The target is the phage gp6-like head-tail connector protein from Phyllobacteriaceae.

Target sequence: MAVNLADLKAECRVLHSHEDTLLQRKLDTAKIFVESRIGQKLDEFEDGVPAPLDEAVLKVAAHLYEWRGVASETALTQIPEGFRALVNIYRKRPFA

Starting minibinder sequence: SDEAEEAIDFALAELKASGDKEAAFEEIVSAFRQMSVSTLESYRKVINKYMSDGDYSEEQRERMAAVKKALNLVLKEKEEAANQ

Computed backbone of the complex, before any changes:
């Protein structure tokens, strides 16, 4: 089950719709980032996106939203805790 | 280098997802300005490696070139500041 905007809004505890465009952009960025780390597209999973990868996308998107108004060193350099554990078993290629 | 690859992949993802490429570029430059020369040099090694591998679409290469441009811009700014 792919993460959608409603899932991200719940994760970030956002109850309004004023930032839906921003949140959707962060969700899109997070999906692309996860795909780059595992080496394949999320829509290539025949049985749907595995739950750990959905959680990874959600973690990254929430992180990007939280740090959106601060100079983005933190967003680029402080990968959310547990992200690597969630994605490493789905990587198509070895490290380096 | 794992951290450097993550940072570069993050910057590339932001450029790909953005509807406003100039704003995304400026955001990336702003982030790099907050980083040390040592960190940025490690990022430049990663982007150079990616660009040398050669199995990327034209759009992917354009995004890689944009990230490299941001890195070179900020590294040059820091070198000039250090020389004053």
């Amino acid at each position: 089950m792919a993460v959608n905007l409603a899932d991200l809004k719940a994760e970030c505890r956002v109850l309004h719709s004023h930032e839906d465009t921003l949140l959707q952009r962060k969700l899109d960025t997070a999906k692309i980032f996860v795909e780059s780390r595992i080496g394949q597209k999320l829509d290539e999973f025949e049985d749907g996106v595995p739950a750990p990868l959905d959680e990874a996308v959600l973690k990254v998107a929430a992180h990007l939203y939280e740090w959106r108004g601060v100079a983005s060193e933190t967003a680029l350099t402080q990968i959310p805790e547990g992200f690597r554990a969630l994605v490493n078993i789905y990587r198509k290629r070895p490290f380096a | 280098s794992d951290e450097a690859e993550e940072a570069i992949d993050f910057a590339l993802a932001e450029l790909k997802a953005s509807g406003d490429k100039e704003a995304a570029f400026e955001e990336i430059v702003s982030a790099f300005r907050q980083m040390s020369v040592s960190t940025l040099e490690s990022y430049r090694k990663v982007i150079n490696k990616y660009m040398s591998d050669g199995d990327y679409s034209e759009e992917q290469r354009e995004r890689m070139a944009a990230v490299k441009k941001a890195l070179n811009l900020v590294l040059k700014e820091k070198e000039e500041a250090a020389n004053q």

All structures and changes in binding described here come from computation, not from experiment.

## Candidate 1: E5D

The edit E5D shortens an acidic side chain in the binder's first helix, where E5 only grazes target R37. Predicted affinity is essentially unchanged, and the starting design is retained. D5 makes the same marginal contact, while binder M35 gains contact with target T77. Side-chain length probably matters little at this edge of the interface.

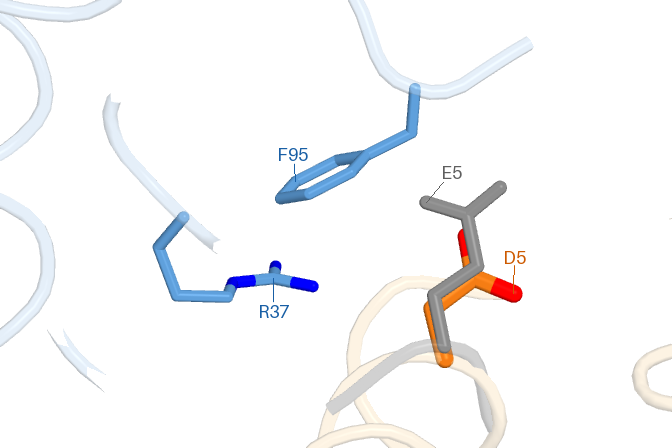
E5D is shown near target R37 and F95, with the old side chain in gray, the new one in orange and target residues in blue. Here and below, any dashes link polar atoms that lie close in one sampled model; the description keeps to bonds found in a majority of the models.

## Candidate 2: D9W

Binder D9, also in the first helix, lies against target F33 and S36 and forms a salt bridge with target R37. D9W replaces it with a large aromatic residue. Predicted affinity falls, so the edit is dropped. The candidate cannot be placed reliably on the target, leaving its contacts unknown. Loss of the charge that pairs with R37 is a likely cause, and the added bulk may contribute.

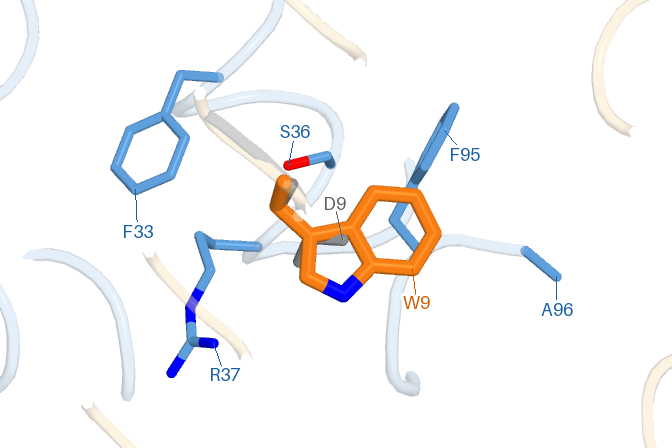
D9W is shown with target F33, S36 and R37.

## Candidate 3: A13I

One helical turn further along, binder A13 rests its methyl group on target I32 and F33. A13I substitutes a larger, branched hydrophobic side chain. Predicted affinity falls sharply, and alanine stays. No dependable bound arrangement emerges. Enlarging a hydrophobic residue can help where there is a cavity to fill, but here the helices probably sit too close together to admit isoleucine.

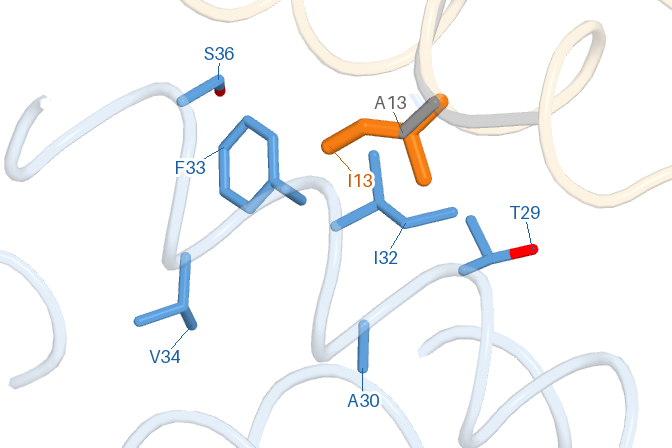
A13I is laid onto the earlier design's pose, beside target T29, I32, F33 and S36.

## Candidate 4: Y43F

Y43F removes the hydroxyl from a tyrosine in the binder's third helix that just reaches target T77. Predicted affinity holds steady, and the edit is not kept. F43 has no consistent contact with the target, although binder M35 picks up target T77. The hydroxyl appears to add little to the interface.

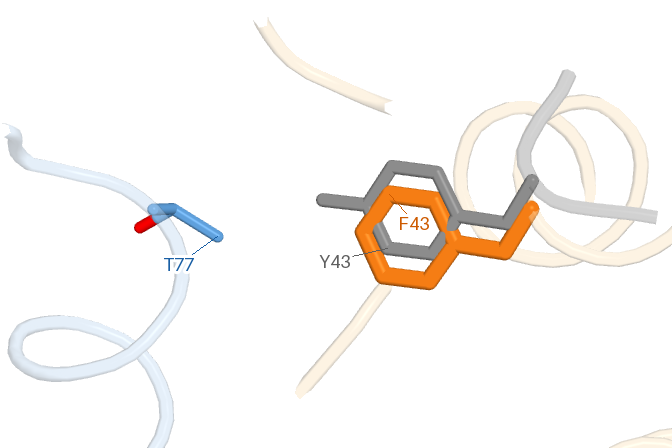
Y43F is shown beside target T77.

## Candidate 5: F32W

In the second helix, binder F32 packs against target L76. F32W enlarges its aromatic ring system. There is little change in predicted affinity, and phenylalanine is retained. W32 merely brushes target T77. Nearby, binder M35 trades target L76 for T77, and binder A31 loses target S72. The larger ring seems to rearrange the local packing without a net benefit.

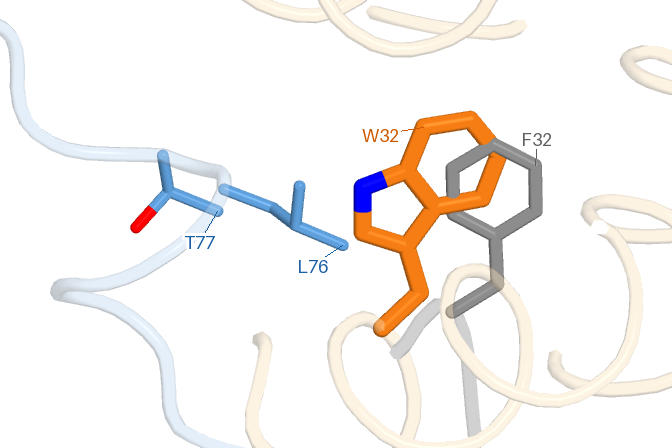
F32W is shown with target L76 and T77.

## Candidate 6: M35V

Binder M35 sits in the loop after the second helix, against target E73 and L76. M35V exchanges its long, flexible side chain for a short, branched one. Predicted affinity stays about level, so the starting design remains the best design so far. V35 gives up the methionine's contacts and only skims target T77, which suggests that this packing contributes little.

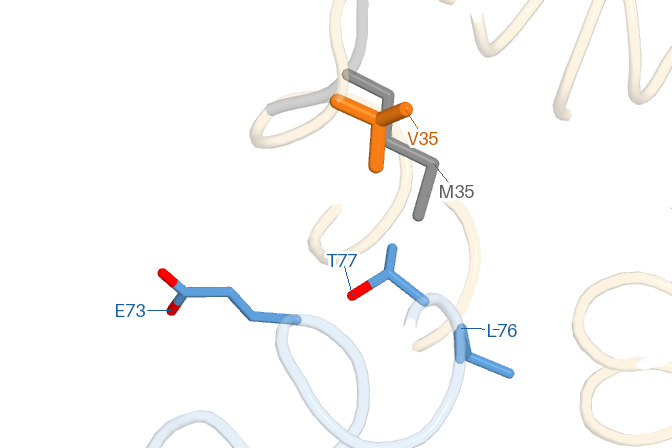
M35V is shown with target E73, L76 and T77.

## Candidate 7: A13N

A13N puts a polar amide where the binder's alanine meets target I32 and F33. The result is a large fall in predicted affinity, and the edit is discarded. The candidate's position on the target is uncertain. Burying an amide against hydrophobic residues can be costly, but since nonpolar isoleucine also fares badly, lack of room is the simpler explanation.

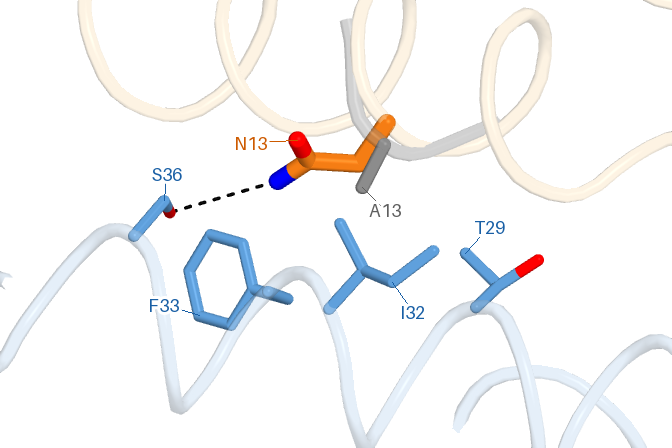
A13N is shown among target T29, I32, F33 and S36.

## Candidate 8: A11K

Binder A11, in the first helix, has only a glancing contact with target L76. A11K introduces a long, positively charged side chain. Predicted affinity rises, and this candidate becomes the best design so far.

K11 itself makes no persistent contact with the target. Elsewhere, binder T39 gains a hydrogen bond to target E73. Binder F10 and A31 lose their packing on target L76 and S72, respectively, and binder E14 loses its hydrogen bond to target T29. The binder may be seated a little differently, but these contacts do not clearly explain the gain.

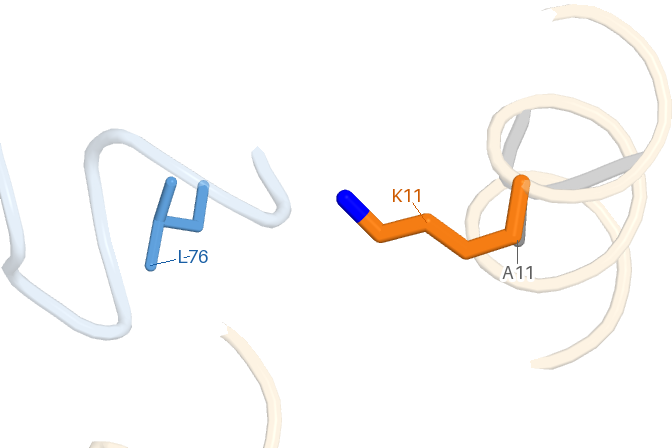
A11K is shown near target L76.

## Candidate 9: E6V

In the design carrying A11K, binder E6 in the first helix touches target F33 and I79 and forms salt bridges with target R37 and R84. E6V makes this position hydrophobic. Predicted affinity hardly moves, and glutamate is kept. V6 preserves the packing on F33 and I79 without the salt bridges, while binder S36 gains hydrogen bonding to target E73, partly through the backbone. Either this bonding compensates, or the salt bridges are worth little, as is common for ion pairs exposed to water.

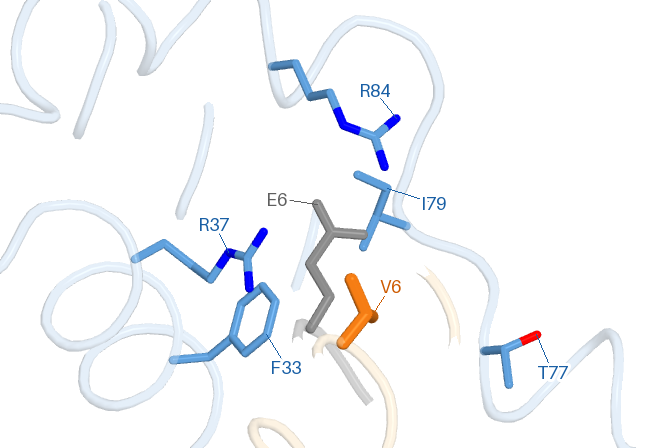
E6V is shown with target F33, R37, I79 and R84.

## Candidate 10: D9N

Binder D9 now contacts target F33 and still pairs with target R37. D9N removes its charge while nearly preserving its shape. Predicted affinity falls steeply, and the edit is rejected. The bound structure is too uncertain for contacts to be assigned. Because asparagine is so close to aspartate in size, the result points to the negative charge, which tryptophan also lacks. Comparison with E6V suggests that salt bridges to the same arginine can differ greatly in value.

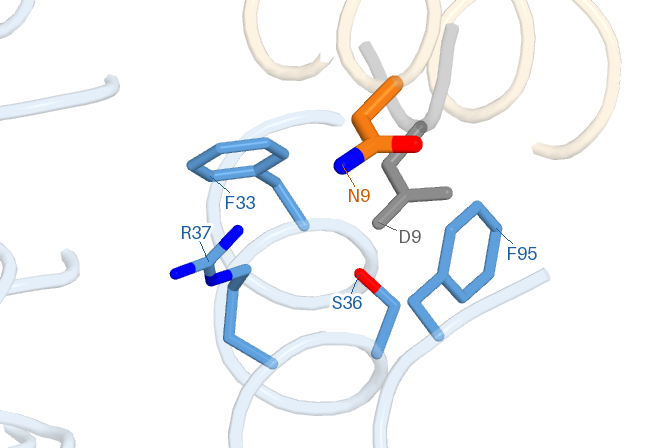
D9N is shown with target F33, S36 and R37.

## Candidate 11: F10L

From the first helix, binder F10 reaches a hydrophobic patch formed by target F33, V60, L64 and I79. F10L replaces the ring with a smaller aliphatic side chain. Predicted affinity rises sharply, and F10L joins A11K in the best design so far.

L10 keeps target F33 and L64 but no longer packs against V60 or I79, and binder S36 gains a backbone hydrogen bond with target E73. Leucine may fit the patch with less strain than the rigid ring, letting the rest of the binder settle. A side chain that touches more of the target does not necessarily fit it better.

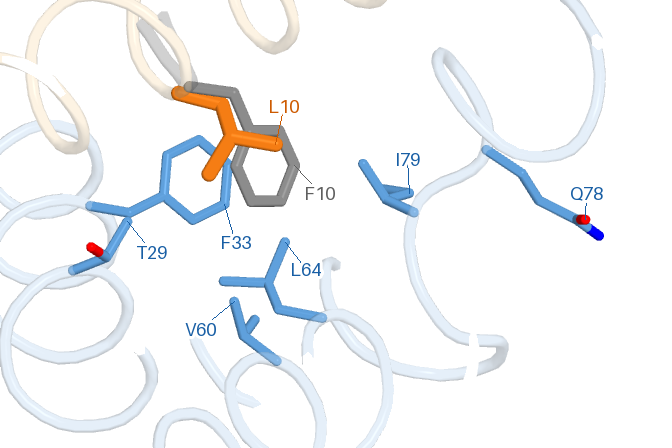
F10L is shown with target F33, V60, L64 and I79.

## Candidate 12: A13H

Binder A13 still lies against target I32 and F33, and A13H places an imidazole ring there. Predicted affinity falls by a wide margin, so the edit is dropped. No reliable placement on the target is found. Hydrophobic, polar and aromatic replacements now give the same result, and their shared feature, being larger than alanine, is the likely cause.

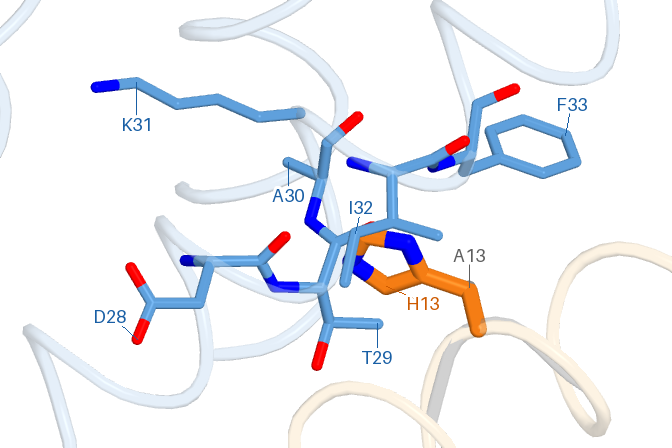
A13H is laid onto the earlier design's pose, beside target T29, I32 and F33.

## Candidate 13: Q34E

At the end of the second helix, binder Q34 rests on target A71 and L76. Q34E adds a negative charge with little change in shape. Predicted affinity rises, and the edit is carried forward with F10L and A11K. E34 touches the same target residues and forms no new salt bridge, so the contacts leave the gain unexplained. A longer-range electrostatic effect is one possibility.

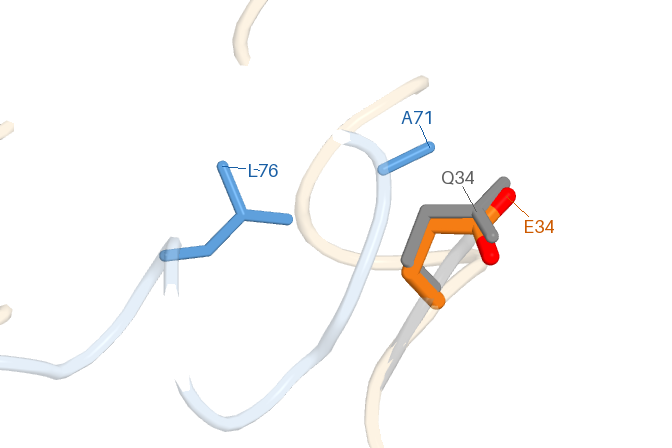
Q34E is shown with target A71 and L76.

## Candidate 14: E14L

Binder E14, in the first helix, now packs against target T29. E14L swaps the acid for a hydrophobic side chain. A fall in predicted affinity follows, and glutamate stays. L14 makes only faint contact with T29. The branched leucine may be less able than the flexible, polar glutamate to lie along this threonine.

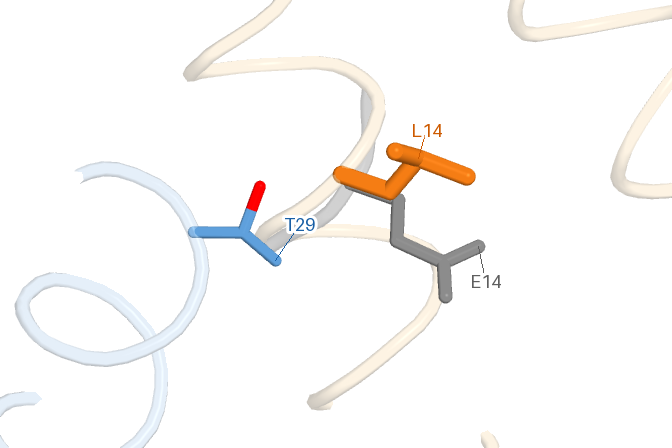
E14L is shown beside target T29.

## Candidate 15: S42A

S42A removes a hydroxyl from the binder's third helix, at a position with no lasting target contact. Predicted affinity is about the same, and the edit is not adopted. A42 is likewise out of contact. Alanine generally favors helices more than serine does, but no benefit is evident here.

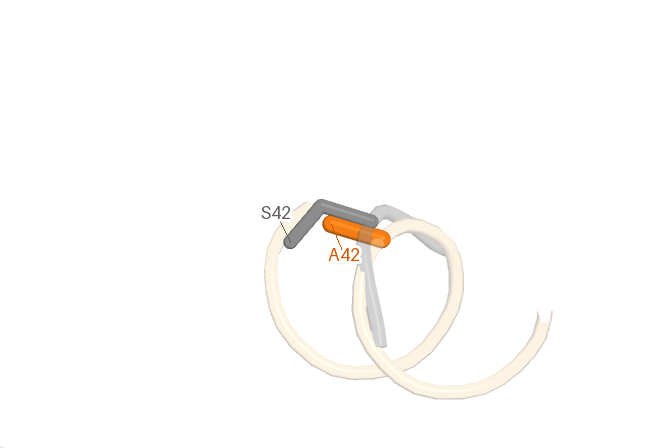
S42A is shown with no target residue close enough to be drawn.

## Candidate 16: Y50R

Binder Y50, later in the third helix, has no regular partner on the target. Y50R replaces its ring with a positively charged side chain. The edit leaves predicted affinity much as it was and is not kept. R50 comes near the like charge of target R37, while binder D2 gains a salt bridge to that same arginine. The repulsion and attraction may cancel, or both may be weak.

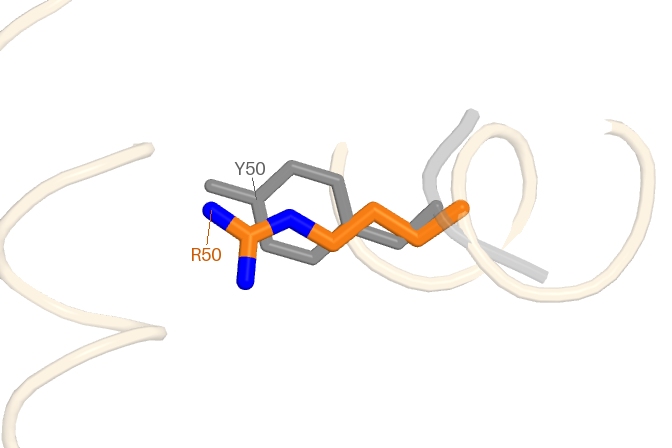
Y50R is shown in close-up, with no target residues drawn.

## The final design

The best design overall is candidate 13, which carries F10L, A11K and Q34E. Its predicted affinity is far above that of the starting design, and its interface is modelled with confidence.

Final sequence: SDEAEEAIDLKLAELKASGDKEAAFEEIVSAFREMSVSTLESYRKVINKYMSDGDYSEEQRERMAAVKKALNLVLKEKEEAANQ

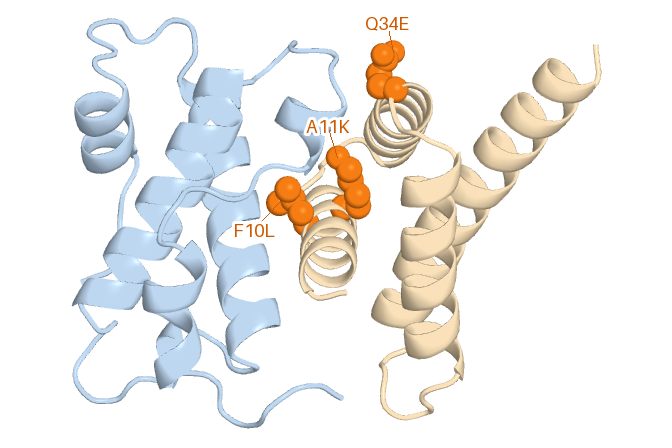
The final complex is shown with the target in pale blue, the binder in pale orange and the side chains from F10L, A11K and Q34E as orange spheres.

The predictions favor a binder whose first helix fits closely around target F33, with binder positions 9, 10 and 13 carrying the interface. Position 9 calls for a negative charge, here aspartate, to pair with target R37. Position 10 does better with leucine than with phenylalanine against target F33 and L64. Position 13 needs to stay small, with alanine against target I32 and F33. Next to it, glutamate is preferred to leucine at binder position 14, facing target T29.

In the adjoining patch, binder A31, E34 and M35 cover target L76, while binder S36 and T39 hydrogen-bond to target E73. Further along, binder K49 hydrogen-bonds to the backbone of target A96. Glutamate is favored over glutamine at binder position 34, as is lysine over alanine at position 11, though neither preference has a clear explanation in the contacts. Binder positions 5, 6, 32, 35, 42, 43 and 50 tolerate the edits tried without benefiting from them. The changes to avoid, according to the predictions, are enlarging binder A13, removing the charge of D9 and replacing E14 with leucine.